Student: The target is a TetR family transcriptional regulator from Desulfatibacillum: MSLKRAVSDGDKQKKRQLIIDTAARLFRSSNFQDIKMIDVAKAAGMAKGTVFLYFKTKEEVFLELSKQNFSVFFTQANAALEQALASEEPRSMDTFSDSVTAILEMAPLMRPLASITSAILEQNISYEAALEYKTFLNSNLEQTGNMIEQYFPALKPGAGVKILVWSFSLMIGLQQLSEPSEICKEVMSKAPLPHLDMDFHLEFSKVLRILLVGLGC

The starting minibinder is: MPAITLEELKEAIRDFWDNFGGSSYRVNERAFEAFERYAEDLGEDLEDVFEEVDEEEEEEEER

Predicted complex (target, then binder):
Amino acid sequence: MSLKRAVSDGDKQKKRQLIIDTAARLFRSSNFQDIKMIDVAKAAGMAKGTVFLYFKTKEEVFLELSKQNFSVFFTQANAALEQALASEEPRSMDTFSDSVTAILEMAPLMRPLASITSAILEQNISYEAALEYKTFLNSNLEQTGNMIEQYFPALKPGAGVKILVWSFSLMIGLQQLSEPSEICKEVMSKAPLPHLDMDFHLEFSKVLRILLVGLGC
Amino acid sequence: MPAITLEELKEAIRDFWDNFGGSSYRVNERAFEAFERYAEDLGEDLEDVFEEVDEEEEEEEER
């Protein structure tokens, strides 16, 4: 294999990542349904067709972006758990809940992407992309779940994974409730609708603590 | 002998873009498989063909 081909392979990885990073930038200022693959190509400085050489749909791009945000979450969670396991500090549900909430903010696109993954992103992707994403999630759930069980030894085997799965389910639901459409934002700004006024962090932290108590922490 | 010319391939690519390439994974997959086959038959690199189409469109827009 020539030196030009080896450089070309590295350049392909850079282009692939540039597409993902460009999609992330667009997503911060636009709704998913308003972003087209052609917009990603233009914003990345690529020919319109070049993006499709790497990803066949925008759903595949955003699934990879979601995977990268989950990877940040799991990396930070594992690091925090490793540090906590080495510490002499008492094990605390409040400390755990606060840490999970803080780590979610280190991956700011994780919540909005997770809220559309099953219903939207996974509906228009290749089998290979789906397999890679699900395999990634399963492996990280096991690793981090096992560390959670070490942090809370009263947990039964498998409860660490359930805490994560239930927390992600809660995150998705609370994200959808706390990020209404533009028209619903207008309604909520003009009408007294106190039962629909949702603070994500307050509700997430509260319910996570309830789950931990229920699992015997 | 190639089934289509380079200009016919470029026209097909332009038509695909005008219709947003279809939003469906399967439609896009089939289209790009065909584009790759035609480019290969012509001895062309598909990414280069995409760049040529874009350059030609940019030149038309600047006129």
């Amino acid at each position: 294999m020539s030196l030009k081909r080896a450089v070309s392979d590295g350049d392909k990885q850079k282009k692939r990542q540039l597409i993902i990073d460009t999609a992330a930038r667009l997503f911060r200022s636009s709704n998913f349904q308003d972003i087209k693959m052609i917009d990603v190509a233009k914003a990345a400085g690529m020919a319109k067709g070049t993006v499709f050489l790497y990803f066949k749909t925008k759903e595949e791009v955003f699934l990879e972006l979601s995977k990268q945000n989950f990877s940040v979450f799991f990396t930070q969670a594992n690091a925090a758990l490793e540090q906590a396991l080495a510490s002499e500090e008492p094990r605390s549900m409040d400390t755990f809940s606060d840490s999970v909430t803080a780590i979610l903010e280190m991956a700011p696109l994780m919540r909005p992407l997770a809220s559309i993954t099953s219903a939207i992103l996974e509906q228009n992707i290749s089998y290979e992309a789906a397999l890679e994403y699900k395999t990634f999630l399963n492996s990280n759930l096991e690793q981090t779940g096992n560390m959670i069980e070490q942090y809370f030894p009263a947990l039964k085997p498998g409860a660490g994974v359930k805490i994560l799965v239930w927390s992600f389910s809660l995150m998705i639901g609370l994200q959808q409730l706390s990020e209404p459409s533009e028209i619903c934002k207008e309604v909520m700004s003009k009408a007294p609708l106190p039962h629909l006024d949702m603070d994500f962090h307050l509700e997430f932290s509260k319910v996570l603590r309830i789950l931990l108590v229920g699992l015997g922490c | 002998m190639p089934a289509i010319t380079l200009e016919e391939l470029k026209e097909a690519i332009r038509d695909f873009w005008d219709n947003f390439g279809g939003s469906s994974y399967r439609v896009n997959e089939r289209a790009f498989e065909a584009f790759e086959r035609y480019a290969e038959d012509l001895g062309e690199d598909l990414e280069d063909v995409f760049e040529e189409v874009d350059e030609e469109e940019e030149e038309e827009e600047e006129r």

Tutor: All structures and outcomes here are computed, not measured.

Student: What do W17H, Y25N and E57K do?

Tutor: Predicted binding is greatly reduced, and no reliable complex emerges. In the starting design, our baseline, Trp17 rests on target Ile38, Lys48, Gly49 and Phe52, while Tyr25 spans target Lys56, Thr57, Glu60 and Asn124 to Ser126. Smaller polar residues probably cover less, and E57K turns a salt bridge with target Lys48 into potential repulsion.

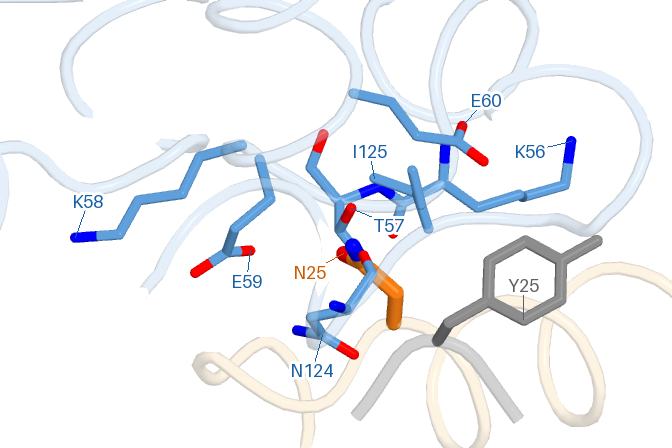
Y25N overlaid on the baseline pose near Lys56, Glu60 and Asn124, with the old side chain gray, the new orange and target residues blue. Only one of the repeated predictions is pictured each time, with dashes for its possible hydrogen bonds; the description keeps to bonds found in a majority of the models.

Student: How about W17F, E36Y and D54R?

Tutor: This scores below the baseline. Tyr36 settles against target Leu53, but Phe17 no longer reaches target Ile38. Arg54 trades aspartate's hydrogen bond to the target's Lys48 backbone for one to Gly45, and its positive charge may suit that lysine's neighborhood poorly.

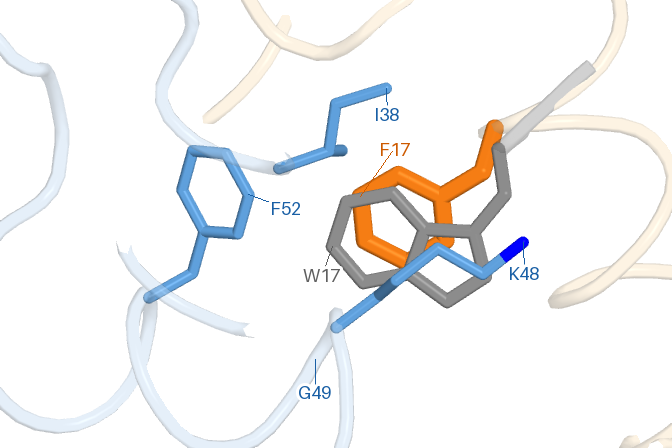
W17F beside target Ile38, Lys48, Gly49 and Phe52.

Student: And S24H, E29D and F32Y?

Tutor: They are predicted to weaken binding sharply. Positions 24 and 29 stay peripheral. Tyr32 keeps target Phe52 and adds Leu53 and a hydrogen bond to Gly49's backbone, but Tyr25 loses target Thr57 and Glu60, and Asp54 loses its hydrogen bond. Accommodating the hydroxyl may shift the binder.

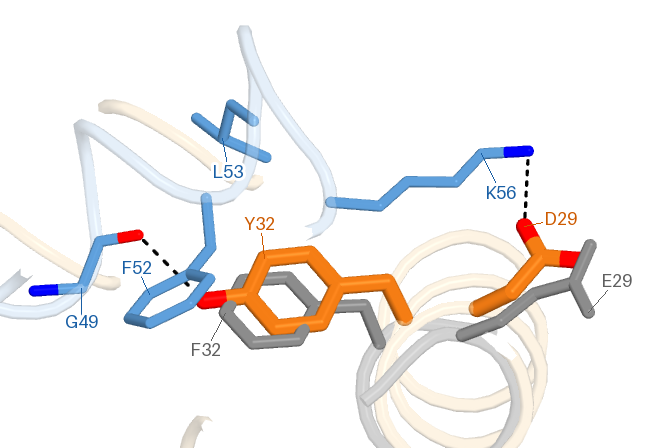
F32Y and E29D with target Gly49, Phe52, Leu53 and Lys56.

Student: What about W17F, S24A and F50Y?

Tutor: Predicted binding is essentially unchanged, so the baseline stays. Ala24 remains marginal, and Tyr50 covers target Gly49 and Leu53 as phenylalanine did. Phe17 again gives up target Ile38, suggesting that contact is dispensable.

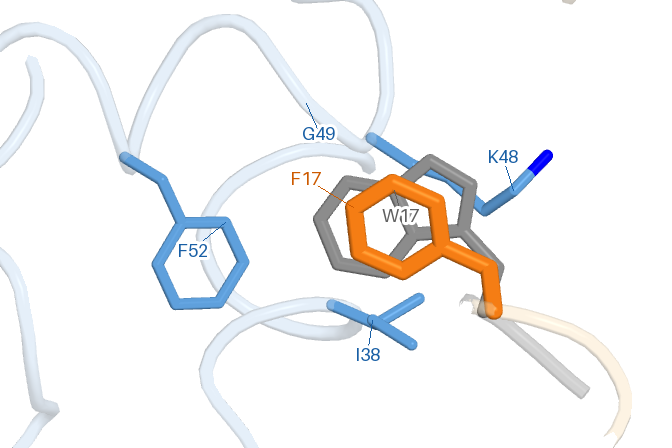
W17F near target Ile38, Lys48, Gly49 and Phe52.

Student: Where do N28S, E29N and L46I lead?

Tutor: The design is predicted to bind more weakly. Ser28 preserves the hydrogen bond to the target's Lys56 backbone, while positions 29 and 46 lose faint contacts. Despite added packing elsewhere, Glu47's salt bridge to target Lys15 and Ser23's backbone bond to target Asn124 disappear, which may explain the decline.

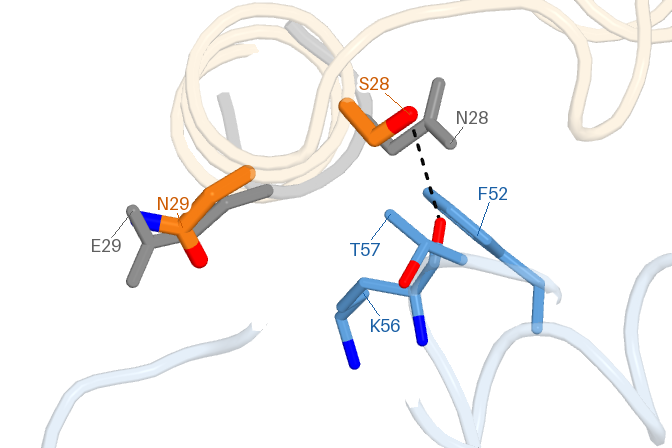
N28S and E29N beside target Phe52, Lys56 and Thr57.

Student: Suppose we take F20D, L46I and F50L?

Tutor: That scores far below the baseline. Asp20 newly reaches target Lys36 and Met37, Ile46 drifts off target Leu53, and Leu50 retains phenylalanine's partners. Glu47 switches from target Lys15 to Lys12, and Asp54's hydrogen bond moves from target Lys48 to Ala47, suggesting the third helix slips.

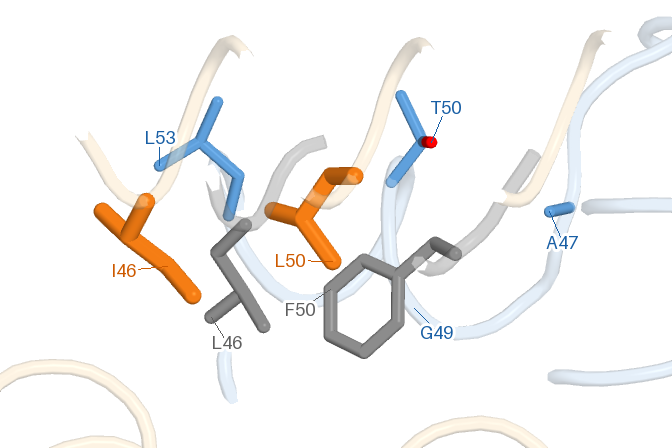
F50L and L46I with target Gly49, Thr50 and Leu53.

Student: What happens with E47W, F50L and E57P?

Tutor: Predicted binding falls steeply, with no dependable pose. The acids that paired with target Lys15 and Lys48 are gone, and proline may disrupt the third helix.

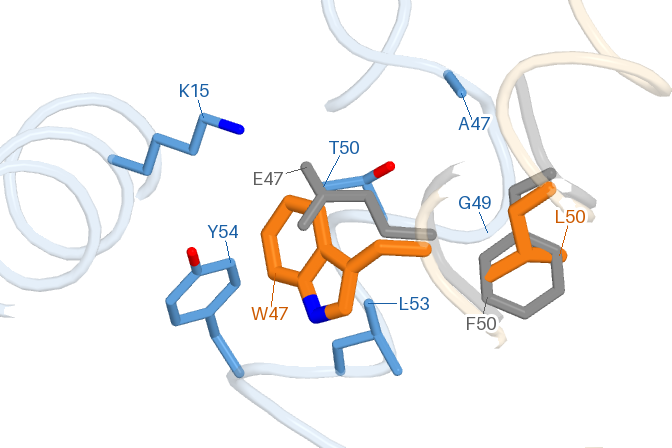
E47W and F50L overlaid on the baseline pose near target Lys15, Thr50 and Leu53.

Student: And F32L, F50L and E51P?

Tutor: Much weaker binding is predicted, and the binder's placement is uncertain. The rings against target Phe52, Gly49 and Leu53 give way to smaller leucines. Glu51 only grazed target Ala47, but proline there removes a backbone hydrogen bond and could kink the helix.

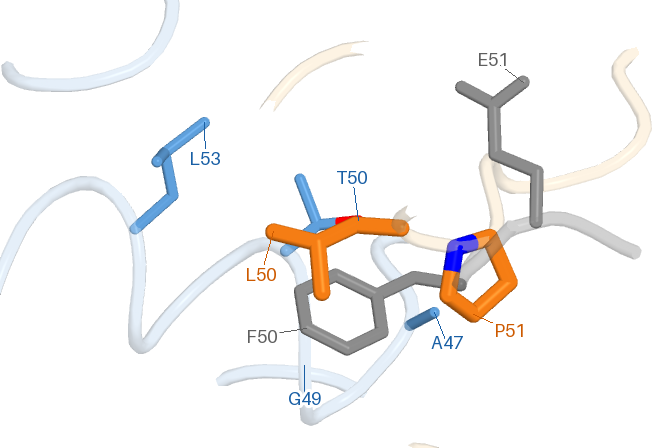
F50L and E51P beside target Ala47, Gly49 and Leu53.

Student: How do F20V, S23G and F50Y fare?

Tutor: Predicted binding is strongly reduced. The contacts hardly explain it: position 20 stays off the target, Gly23 keeps the backbone bond to target Asn124, Tyr50 keeps its partners, and only Asp54's packing against target Lys48 goes. Since Tyr50 was tolerated earlier, the loop mutations are more suspect.

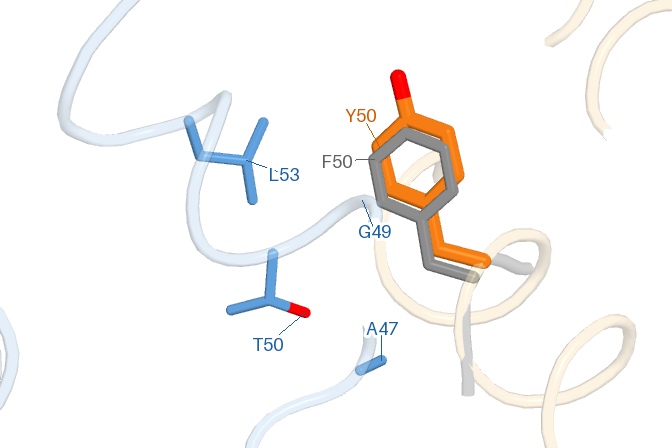
F50Y near target Gly49, Thr50 and Leu53.

Student: What about W17L, E29K and F50L?

Tutor: Predicted binding is improved, making this the new baseline. Leu17 retains target Lys48, Gly49 and Phe52, Leu50 retains Gly49 and Leu53, and Lys29 only brushes target Lys56. Phe16 now meets target Phe52, and Glu47 gains a salt bridge to target Arg5. Compact leucines may fit this patch well, though no mutation is isolated. Evidently Leu50 can be accommodated, despite its earlier showings.

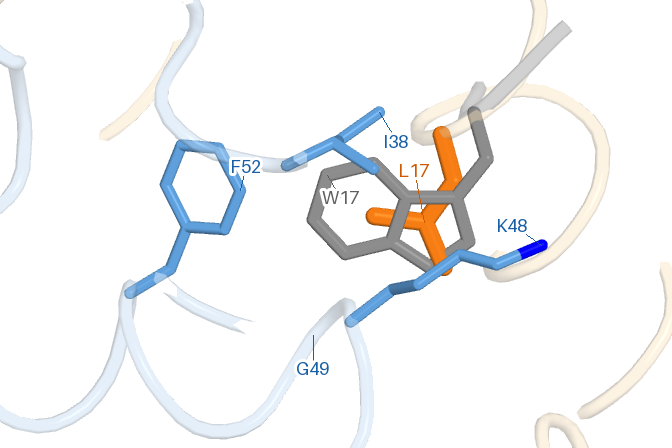
W17L with target Ile38, Lys48, Gly49 and Phe52.

Student: From there, what do Y25F, K29R and E61Q do?

Tutor: The design scores well below the new baseline. Phe25 keeps tyrosine's contacts, Arg29 grazes target Ser126 and Glu128 instead of Lys56, and Gln61 stays clear. Glu47 loses target Arg5 and Asp54 loses its hydrogen bond, though why these distant contacts break is unclear.

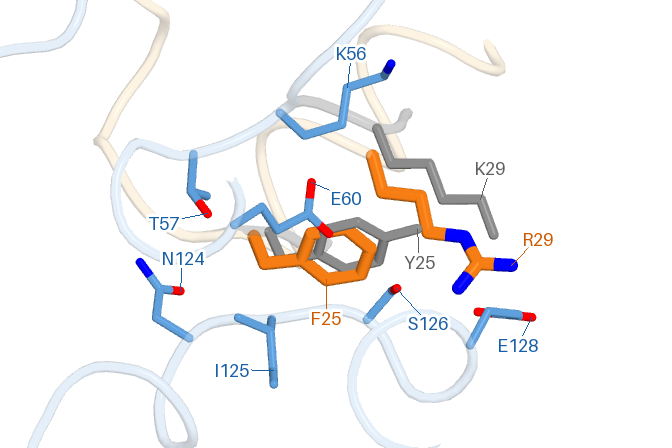
Y25F and K29R near target Lys56, Glu60, Asn124, Ser126 and Glu128.

Student: And L17V, N28D and E44F?

Tutor: They are predicted to weaken binding greatly, leaving no trustworthy pose. Valine may be too short to cover target Gly49 and Phe52. Aspartate lacks the amide that probably let Asn28 donate a hydrogen bond to the target's Lys56 backbone. Glu44 had no lasting contact.

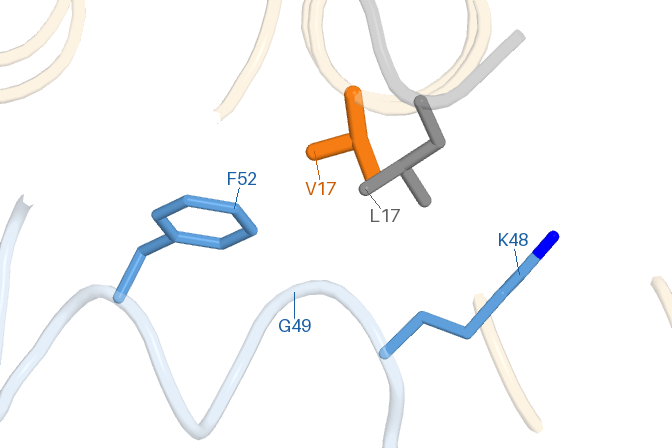
L17V beside target Lys48, Gly49 and Phe52.

Student: How about G43L, E44D and E47Y?

Tutor: Predicted binding drops heavily, and the complex is poorly defined. Tyrosine cannot replace Glu47's salt bridges to target Arg5 and Lys15. Gly43 only skimmed target Lys4, but leucine might strain the binder's loop.

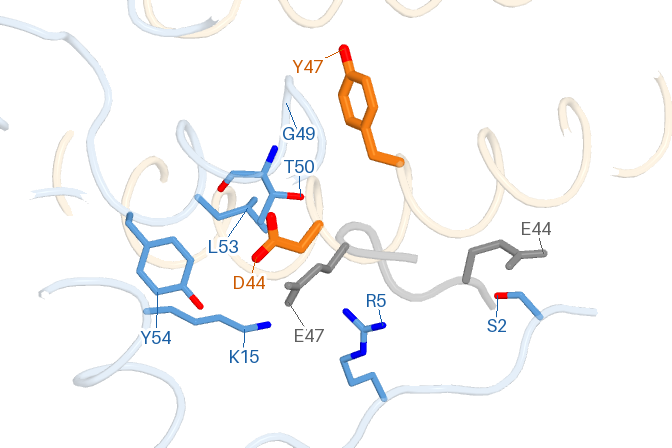
E47Y and E44D overlaid on the baseline pose near target Arg5, Lys15 and Leu53.

Student: What comes of F16Y, Y25D and D54T?

Tutor: This scores far lower, without a convincing pose. Asp25 replaces a broad ring with a negative charge near target Glu60, a likely mismatch. Thr54 may forfeit the bond to the target's Lys48 backbone, while Tyr16 adds a hydroxyl near target Phe52.

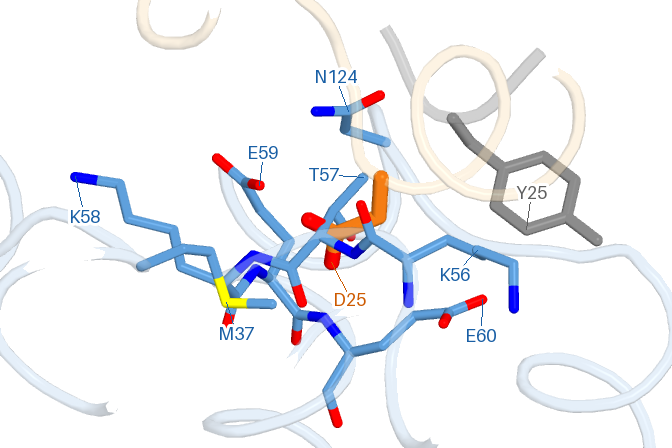
Y25D overlaid on the baseline pose near target Lys56, Glu59, Glu60 and Asn124.

Student: And E44D, E47L and E52F?

Tutor: The design is predicted to bind far more weakly, with no settled placement. Positions 44 and 52 made no stable contacts, so suspicion falls on Leu47, which might still cover target Thr50 and Leu53 but cannot form salt bridges.

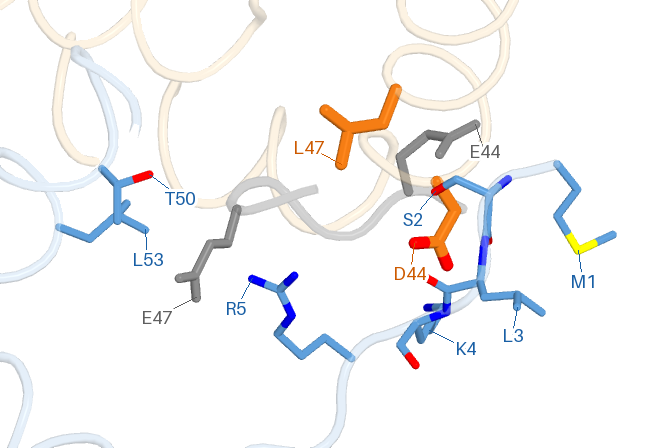
E47L and E44D overlaid on the baseline pose near target Arg5, Thr50 and Leu53.

Student: What about F16H, F20A and E59A?

Tutor: These are predicted to strengthen binding, and all three enter the baseline. His16 leaves target Phe52, Ala20 just brushes it, Asn28 now lies against it, and Ala59 stays away from the target. Tyr25 loses target Thr57 and Phe32 loses target Leu53, so the contacts offer no clear reason for the gain.

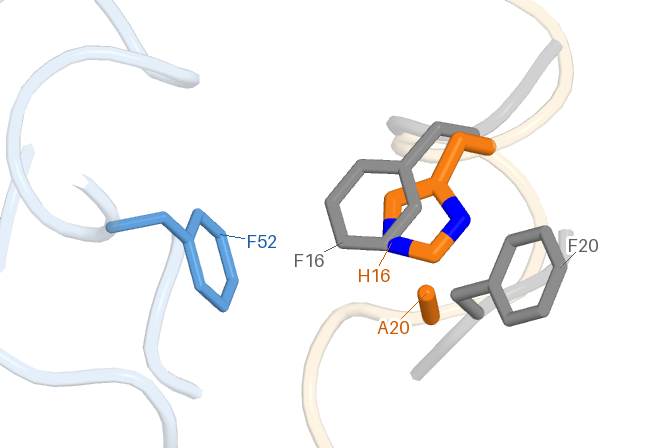
F16H and F20A beside target Phe52.

Student: How do G21D, F32L and E47W fare?

Tutor: Predicted binding is greatly reduced. Asp21 reaches target Lys36 and Met37, and Leu32 keeps target Phe52, but Ser23 loses its bond to target Asn124. Trp47 adds target Tyr54 while giving up both salt bridges, a trade that probably hurts.

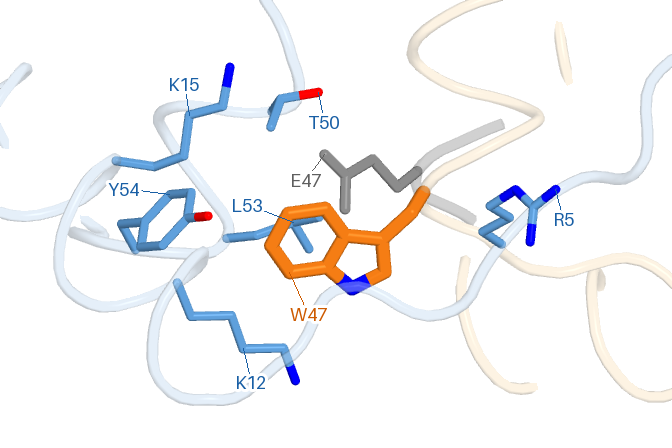
E47W near target Arg5, Lys15, Leu53 and Tyr54.

Student: Which design is best overall?

Tutor: The one carrying W17L, E29K, F50L, F16H, F20A and E59A. It is predicted to bind much more tightly than the start, with a confidently modelled interface: MPAITLEELKEAIRDHLDNAGGSSYRVNKRAFEAFERYAEDLGEDLEDVLEEVDEEEEAEEER

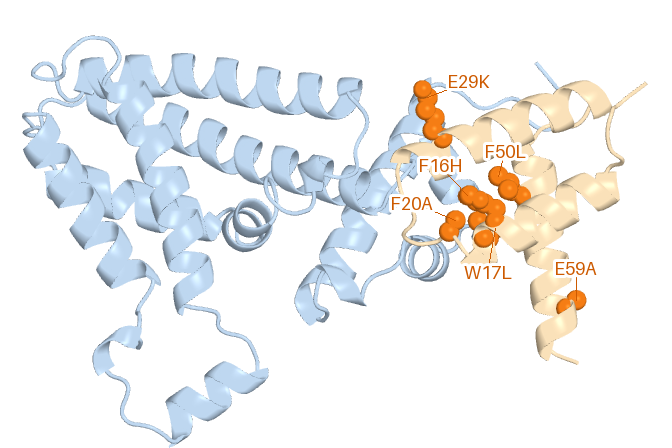
The final complex, target pale blue and binder pale orange, with side chains that differ from the start as orange spheres.

Student: So what does this target want?

Tutor: The predictions favor nonpolar cover for target Gly49, Phe52 and Leu53, supplied by Leu17, Phe32, Leu46 and Leu50. Leucine suffices at 17 and 50. They favor Tyr25 across the target's Lys56, Glu60 and Asn124 to Ser126, with Ser23, Tyr25 and Asn28 providing hydrogen bonds.

They also favor an acidic third helix and preceding loop. Glu47 pairs with target Arg5 and Lys15; Asp45, Asp48 and Glu51 also meet Arg5; and Asp54 and Glu57 engage target Lys48.

Mutations always came in groups, so individual blame is uncertain. Still, the predictions argue against replacing Tyr25, Phe32, Glu47, Asp54 or Glu57, putting proline in the third helix, or placing aspartate at 20 or 21.